# A nanobody against GspF, edit by edit

The surface covered by the binder was a patch of helices and loops on the general secretion pathway protein GspF from Gammaproteobacteria. It took in one face of a helix near the start of the chain, the end of a central helix with the loop that follows, and a stretch near the C-terminus.

Target sequence, possibly a single domain of the protein: MYSVQPKTAEEYVRLVEQALIEIDELRACFEFDMEDAGGQLGYLEPLEQGLKELRASMADGSYHFENRDLAFMEIANKYKSQLPFAHLLAVINHTHRNGLAVDEA

Starting nanobody (VHH) sequence: QVQLVESGGGLVQAGGSLRLSCAASGSILRDNQMGWYRQAPGKQRELVAAIFYEGLPEYADSVKGRFTISRDNAKNTVYLQMNSLKPGDTAVYYCNLVLFGKRSITQYWGQGTQVTVSS

Modelled complex:
């Protein structure tokens, strides 16, 4: 379940990859199902860019945890009611701020 | 303390193959990634391939289909099989180990092994 805090780096990377898949799926849904909603998805570009940058930093070894929100969280919070996967983004950000869930009981 | 020992580099003709190995010694967290970066003269170091302890591999686009990364967790050793080598693959190849703690990421680097692909 994507609401579960990741315990390993690989689990964390998979959450970021899933968020990118969710963006693609949301775009595809509106492109084929809802003509008048297409312009309302412009915020997805900077959100996707932020997630791609995060994913790239994990791949090239430059990523580090910080007790500070990821840059794309401003957009994610602003459009939270429109994002079916907003909780996934919150888990990704929580992990960024607090680290991996290695001390679970 | 962790040390990385690379082997397998050398001179090879274009179209040939080499296999790099990197053995990690010391106390190694299970949550880790091992991989290979390369650096040609005058260029920035770039990722070649990386693999998590549980086997999630990644590759640079320039090597996909030609290079294969694998690991032997019992030996804490990562391998890079390089096939169909091109002169553009000429570089020093560095083994990389990344250890993931709760809020820490610690990287270790090998000394590098030269790979030279002659035309």
């Amino acid at each position: 379940m994507y609401s579960v805090q990741p315990k390993t780096a690989e689990e964390y990377v998979r959450l970021v990859e899933q968020a990118l898949i969710e963006i693609d799926e949301l775009r595809a849904c509106f492109e084929f199902d809802m003509e008048d909603a297409g312009g309302q998805l412009g915020y997805l570009e900077p959100l996707e860019q932020g997630l791609k940058e995060l994913r790239a930093s994990m791949a090239d070894g430059s990523y580090h945890f910080e007790n500070r929100d990821l840059a794309f969280m401003e957009i994610a919070n602003k459009y939270k009611s429109q994002l079916p996967f907003a909780h996934l983004l919150a888990v990704i950000n929580h992990t960024h701020r607090n680290g991996l869930a290695v001390d679970e009981a | 303390q962790v040390q990385l020992v690379e082997s397998g580099g050398g001179l090879v003709q274009a179209g040939g193959s080499l296999r790099l190995s990197c053995a990690a010694s010391g106390s190694i967290l299970r949550d880790n990634q091992m991989g290979w970066y390369r650096q040609a003269p005058g260029k920035q170091r770039e990722l070649v391939a990386a693999i998590f302890y549980e086997g999630l591999p990644e590759y640079a686009d320039s090597v996909k289909g030609r290079f294969t990364i694998s690991r032997d967790n019992a030996k804490n050793t990562v391998y890079l099989q390089m096939n169909s080598l091109k002169p553009g693959d000429t570089a020093v190849y560095y083994c990389n180990l990344v250890l993931f703690g709760k809020r820490s990421i610690t990287q270790y680097w090998g000394q590098g092994t030269q790979v030279t692909v002659s035309s």

All structures here were modeled, so every effect on binding is a prediction rather than a measurement. Numbering is sequential along each chain and follows no antibody scheme. Target residues are always labelled as such, and all others belong to the binder.

At the start, CDR1 and CDR2 lay against target T8, A9 and E10, with CDR2 also reaching target R55. CDR3 spanned target A9, the target loop from G61 to F65, and the target stretch from N98 to V102. A script chose the edits, and each candidate was built on and compared with the best design so far, called the reference.

## 1. F100Q

F100 in CDR3 rested against target A9. For the F100Q variant, the predicted binding affinity declined sharply.

The binder could no longer be placed reliably on the target, so there were no new contacts to read. A flexible polar amide was probably a poor substitute for an aromatic ring against this nonpolar spot. The starting design remained the reference.

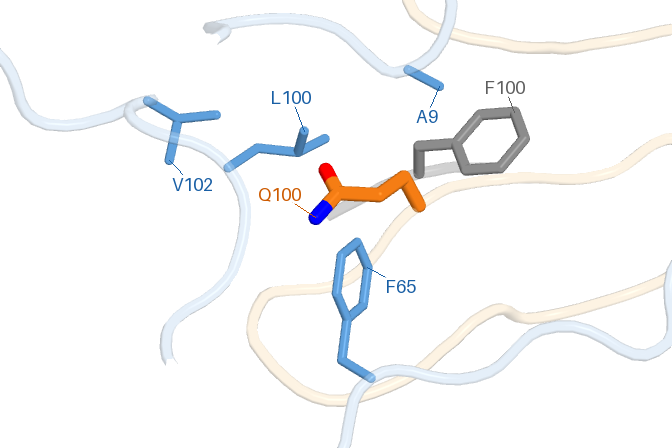
F100Q laid onto the earlier design's pose, with the old side chain in gray, the new one in orange, and target A9, F65, L100 and V102 in blue. Throughout, dashed lines are the polar contacts of just the one model drawn; the description keeps to bonds found in a majority of the models.

## 2. V98I

V98 in CDR3 had no consistent contact with the target. V98I was predicted to be a probable improvement.

I98 brushed target M58, A59, D60 and G61. Elsewhere, Q33 gained a hydrogen bond to the backbone of target A59, and E54 settled against target E10 and bonded to it through its own backbone, while I105 lost contact with target F65. The extra methylene may have filled a little space and seated the neighboring loops better. V98I was carried forward.

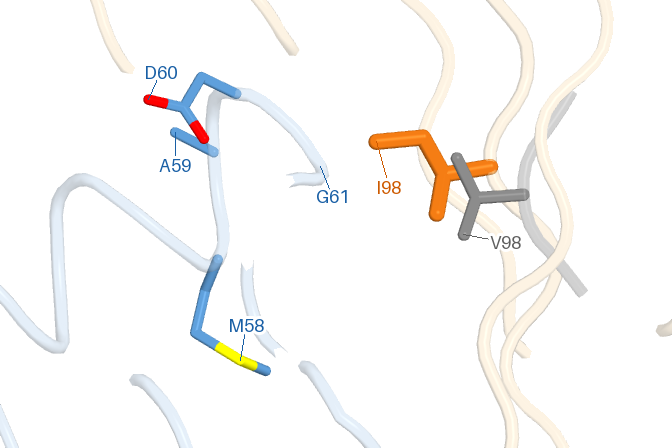
V98I beside target M58, A59, D60 and G61.

## 3. S104N

S104 in CDR3 only grazed target F65. Against the target, the S104N form was predicted to perform worse than the reference.

N104 was just as marginal, and I105 regained its contact with target F65, so the contacts did not explain the decline. Serine was kept.

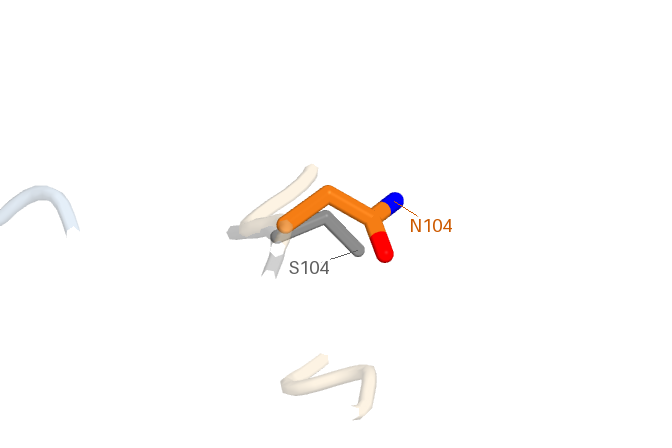
S104N, with no target residue near enough to be drawn.

## 4. I105S

I105 in CDR3 lay against target Y63. With I105S in place, the modeled binder appeared to underperform the reference by a wide margin.

No dependable bound arrangement emerged. Isoleucine offers a branched hydrocarbon surface to a tyrosine ring, and a small polar serine probably removed an important hydrophobic anchor. The edit was dropped.

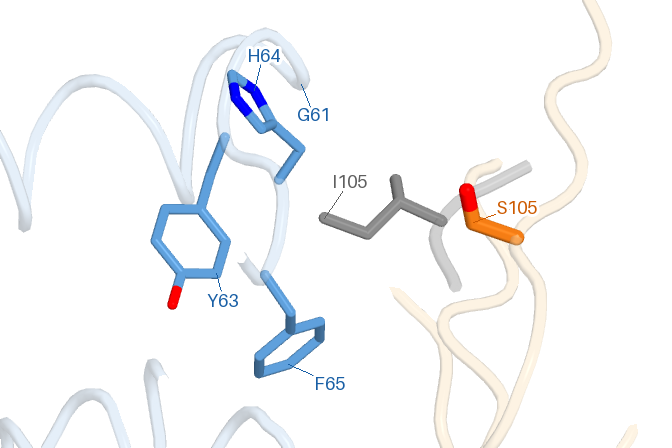
I105S laid onto the earlier design's pose, with target G61, Y63, H64 and F65.

## 5. E58Q

E58 in CDR2 touched target R55 and A59 and formed a salt bridge with the arginine, but it also sat near the like charge of target E17. For the E58Q variant, the predicted affinity held steady.

Q58 kept only a faint contact with target A59. Removing the charge took away both an attraction and a repulsion, which may have roughly cancelled. The reference was unchanged.

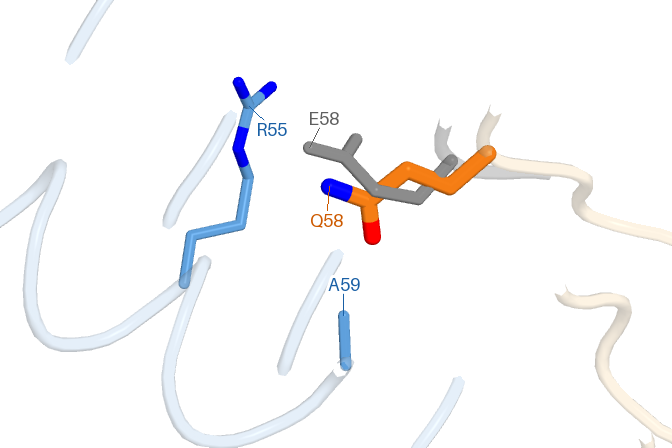
E58Q beside target R55 and A59.

## 6. Y53R/E58Y

Both edits fell in CDR2, where Y53 skimmed target E10 and E58 held its salt bridge to target R55, close to target A59 and E17. On the target, Y53R/E58Y was computed to be a probable improvement.

R53 still made only light contact with target E10. Y58 lay across target R55, A56 and A59, and K102 gained contact with target G99. A neutral ring could plausibly cover this helix end without being repelled by target E17, although the gain could not be assigned to either edit alone. Both joined V98I in the reference.

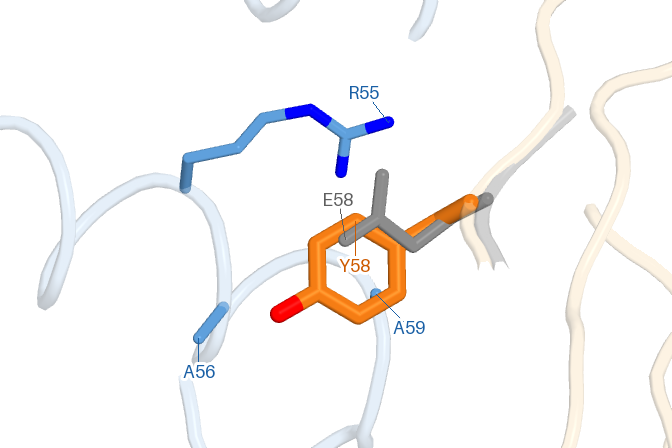
E58Y beside target R55, A56 and A59.

## 7. D31F/R53K

D31 in CDR1 sat against target T8 and hydrogen-bonded to the backbone of target A9, while R53 grazed target E10. The D31F/R53K form was predicted to perform far worse than the reference.

F31 still touched target T8 but lacked the hydrogen bond, and K53 had no stable contact. E54 now lay near the like charge of target E10, and K102 lost target G99. Backbone amides at the start of a helix often need an acceptor, which phenylalanine cannot supply. That was a plausible cause, though R53K may have contributed. Neither edit was kept.

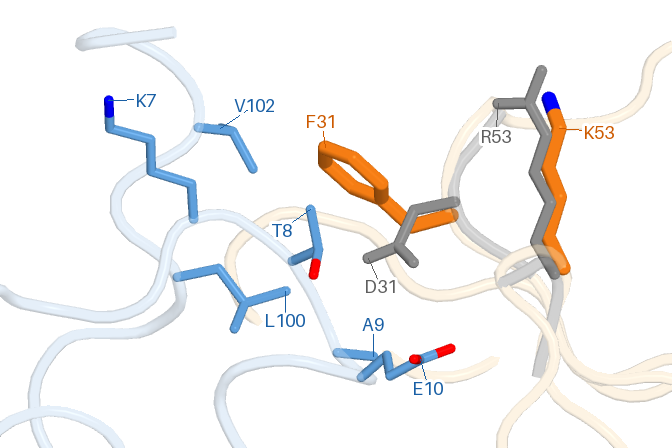
D31F/R53K with target K7, T8, A9, E10, L100 and V102.

## 8. Y58R/K102R

Y58 covered target R55, A56 and A59. K102 in CDR3 touched target G99 and V102 and bonded to the backbone of target L100 through both its main chain and its side chain. With Y58R/K102R in place, the modeled binder appeared to fall far short of the reference.

R58 put a positive charge against target R55. R102 reached target E104 and kept the main-chain bond, but lost the side-chain one. Y37 gained a bond to the backbone of target A59, whereas L47 lost target D60, L56 lost target E17, and G55 lost its bond to target E10. Repulsion at position 58 seemed a likely contributor, but the edits were not separated. Both were discarded.

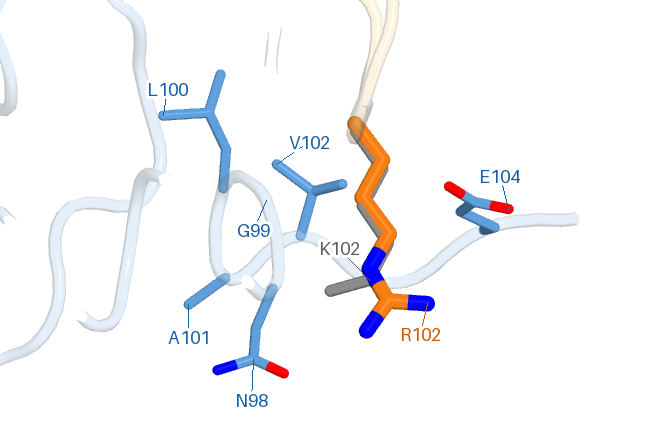
K102R with target N98, G99, L100, A101, V102 and E104.

## 9. L56Y

L56 in CDR2 nestled among target E10, V13, R14 and E17, with its backbone bonded to target E10. For the L56Y variant, the computed affinity declined.

Y56 touched the same residues and added a hydrogen bond to target E17. However, the backbone bonds from positions 54 to 56 to target E10 disappeared, E54 came near that residue's like charge, and Y58 lost target A56. The larger ring probably displaced the loop, costing more than the new bond returned. Leucine stayed.

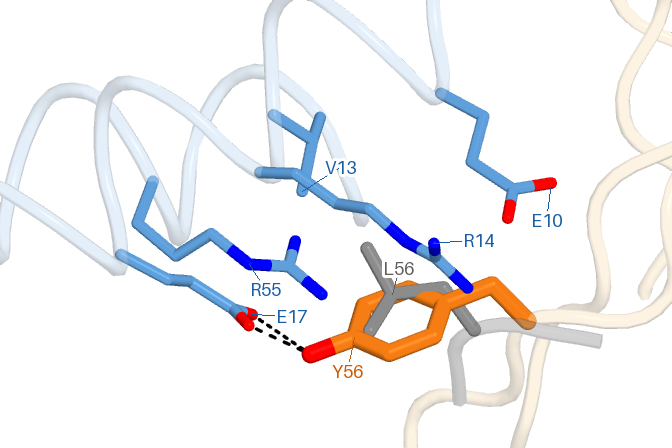
L56Y with target E10, V13, R14, E17 and R55.

## 10. F52Y

F52 in CDR2 pressed against target A9, E10 and V13. The prediction for F52Y was a probable impairment.

Y52 retained those contacts and hydrogen-bonded to the backbone of target M58, but L56 lost target E17 and Y58 lost target A56. Making room for the hydroxyl may have loosened the neighboring packing. The edit was not retained.

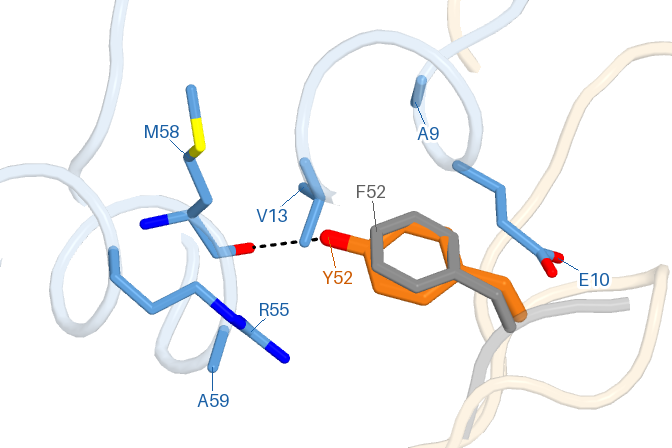
F52Y with target A9, E10, V13, R55, M58 and A59.

## 11. L56F

L56 still occupied the helix face formed by target E10, V13, R14 and E17. Against the target, the L56F form was predicted to perform worse than the reference.

F56 kept target E10, V13 and E17 but lost target R14. Its own backbone bond to target E10 vanished, as did that of G55, and Y58 lost target A56. The resemblance to L56Y suggested that the aromatic ring itself fitted poorly, with or without a hydroxyl. The reference stood.

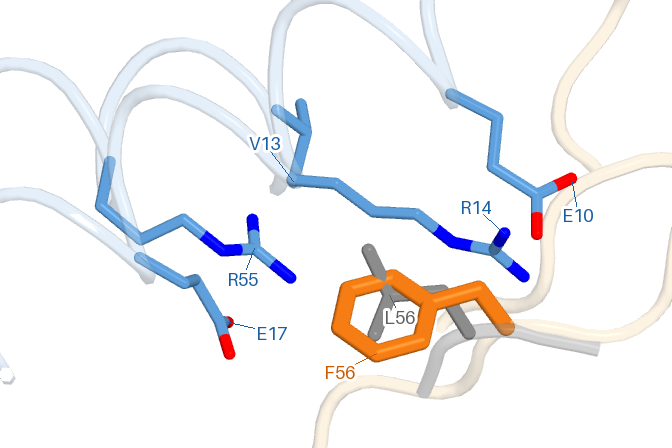
L56F with target E10, V13, R14, E17 and R55.

## 12. S104Y

S104 had only its glancing contact with target F65. With S104Y in place, the binder appeared in the prediction to underperform the reference.

Despite its size, Y104 engaged target F65 no more closely, and nothing else changed. The contacts offered no explanation, and the edit was dropped.

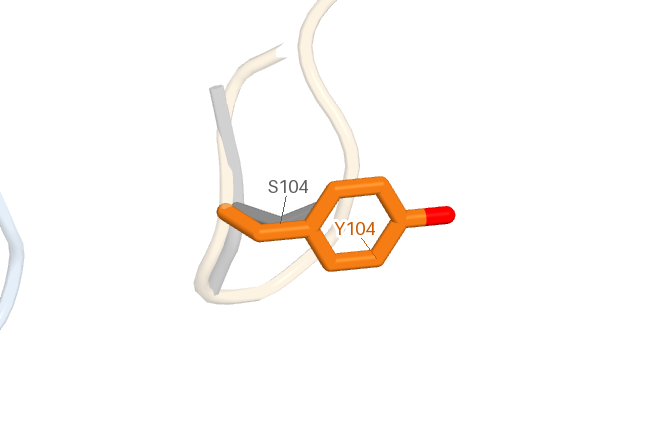
S104Y, with no target residue close enough to show.

## 13. R53I

R53 sat at the edge of the interface, lightly touching target E10. For the R53I variant, the predicted binding affinity improved.

I53 touched target E10 just as lightly, and the only gain was a contact between K102 and target E104. Direct contacts did not account for the result, although the β-branched side chain may have steadied CDR2. A positive charge here was apparently unnecessary, despite the nearby glutamate. R53I was carried forward with V98I and E58Y.

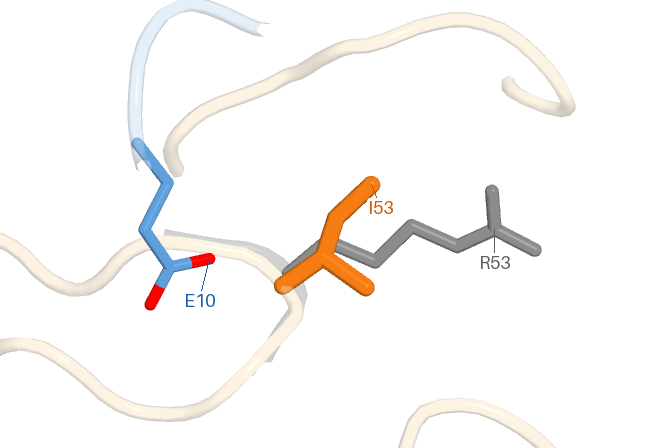
R53I beside target E10.

## 14. G55S

G55 in CDR2 hydrogen-bonded to target E10 through its backbone. On the target, G55S was computed to be a probable impairment.

S55 lost that bond and merely brushed target E10, while K102 lost target E104. Glycine can adopt backbone angles that are costly for other residues, and this turn may have needed that freedom to face the glutamate. Glycine was kept.

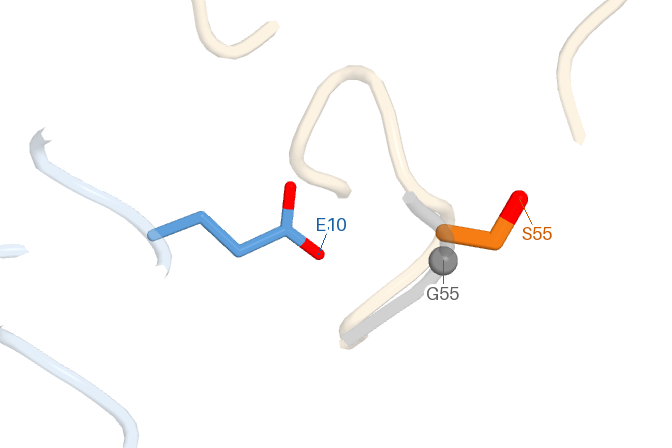
G55S beside target E10.

## 15. S104V

S104 remained at the fringe of target F65. The S104V form was predicted to perform worse than the reference.

V104 made the same faint contact, again leaving the loss unexplained. Since amide, aromatic and branched aliphatic replacements had all fared worse, serine's small size or hydroxyl may have supported the shape of CDR3. The reference was unchanged.

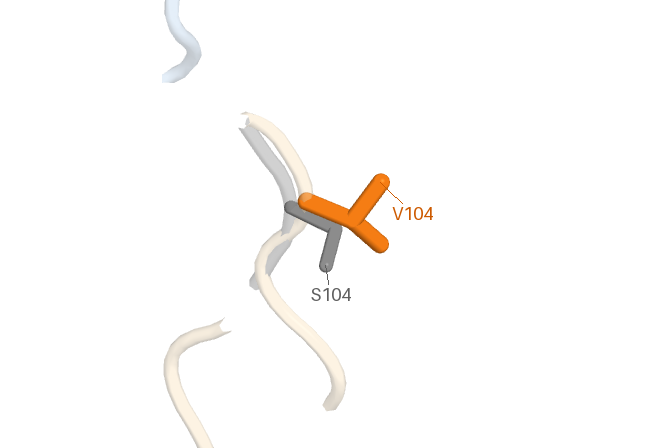
S104V, with no target residue within drawing range.

## 16. Q33A/K102R

Q33 in CDR1 bonded to the backbone of target M58 and A59 and rested against the latter. K102 touched target G99, V102 and E104 and bonded to target L100. With Q33A/K102R in place, the modeled binder appeared to match the reference.

A33 had no lasting contact, and R102 kept only target G99 and the main-chain bond to target L100. Meanwhile A50 gained contact with target A59, and F52 with target M58 and A59, so closer packing may have offset the lost bonds. The tolerance of K102R here hinted that Y58R had been the costlier edit in candidate 8, without proving it. Neither edit was adopted.

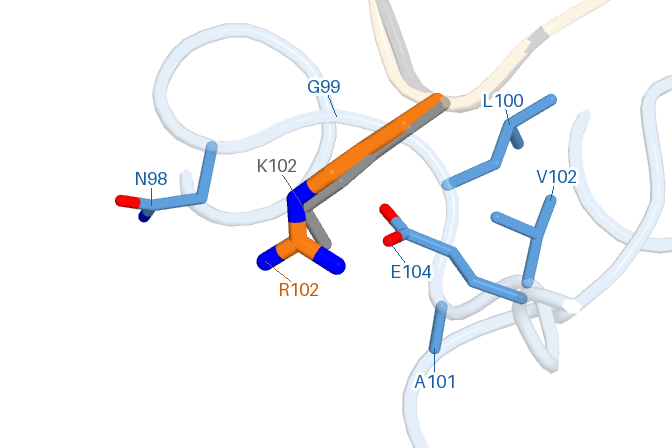
K102R beside target N98, G99, L100, A101, V102 and E104.

## 17. D31N

D31 lay against target T8 and accepted a hydrogen bond from the backbone of target A9. For the D31N variant, the predicted affinity held steady.

N31 preserved both interactions, although K102 lost target E104. Together with candidate 7, this suggested that a compact hydrogen-bond acceptor mattered more here than a negative charge. The reference kept D31.

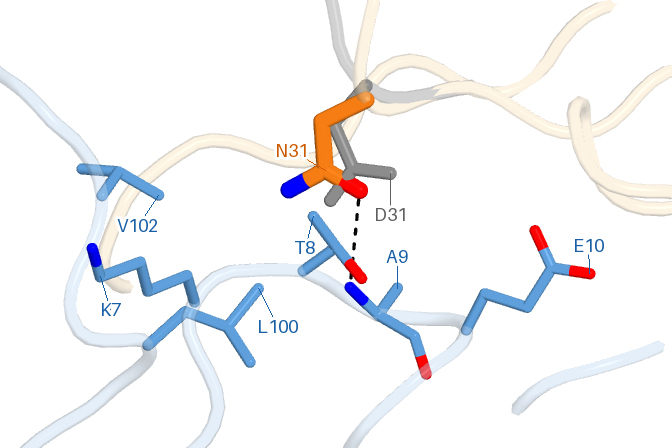
D31N with target K7, T8, A9, E10, L100 and V102.

## The final design

The best design overall was candidate 13, which carried Y53I/E58Y/V98I relative to the start. It was predicted to bind far better than the starting nanobody, and its interface was modeled with confidence.

Final sequence: QVQLVESGGGLVQAGGSLRLSCAASGSILRDNQMGWYRQAPGKQRELVAAIFIEGLPYYADSVKGRFTISRDNAKNTVYLQMNSLKPGDTAVYYCNLILFGKRSITQYWGQGTQVTVSS

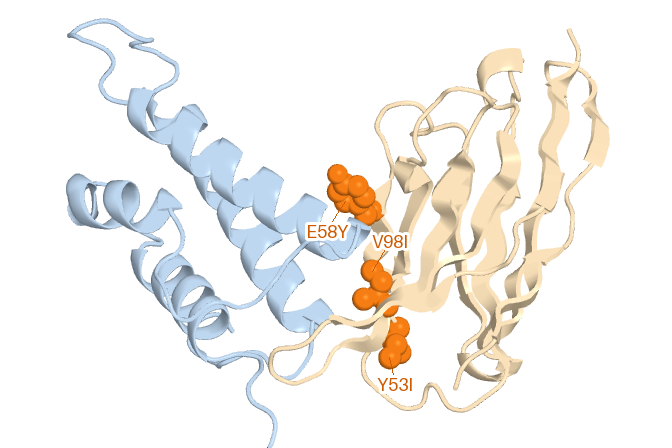
The whole final complex, with the target in pale blue, the binder in pale orange, and the side chains changed by Y53I/E58Y/V98I as orange spheres.

## What this target wants from a binder

Along the target's first helix, the predictions favored a closely fitted CDR2 whose backbone at positions 54 to 56 could bond to target E10. That meant phenylalanine at 52, glycine at 55 and leucine at 56, with isoleucine preferred over arginine at 53. At position 31, either aspartate or asparagine served as an acceptor for the backbone of target A9.

Around the end of the central helix, they favored isoleucine at 98 and tyrosine at 58, though the tyrosine was only introduced as part of a pair. The salt bridge to target R55 appeared dispensable. Framework residues Y37 and L47 met target D60, and Q107 bonded to the backbone of target G61, but none of these was varied.

In the rest of CDR3, they favored hydrophobic side chains at 100 and 105, against target A9 and M58 and target Y63 respectively, and serine at 104. Position 102 held its main-chain bond to target L100 as either lysine or arginine, beside the unedited R103 on target N98.

The predictions argued against polar replacements for F100 or I105, aromatic rings at 56, and larger residues at 55 or 104. Less certainly, because they came in paired edits, phenylalanine at 31 and a positive charge at 58 were also disfavored. An added hydrogen bond from tyrosine at 52 or 56 did not pay when the surrounding fit was disturbed.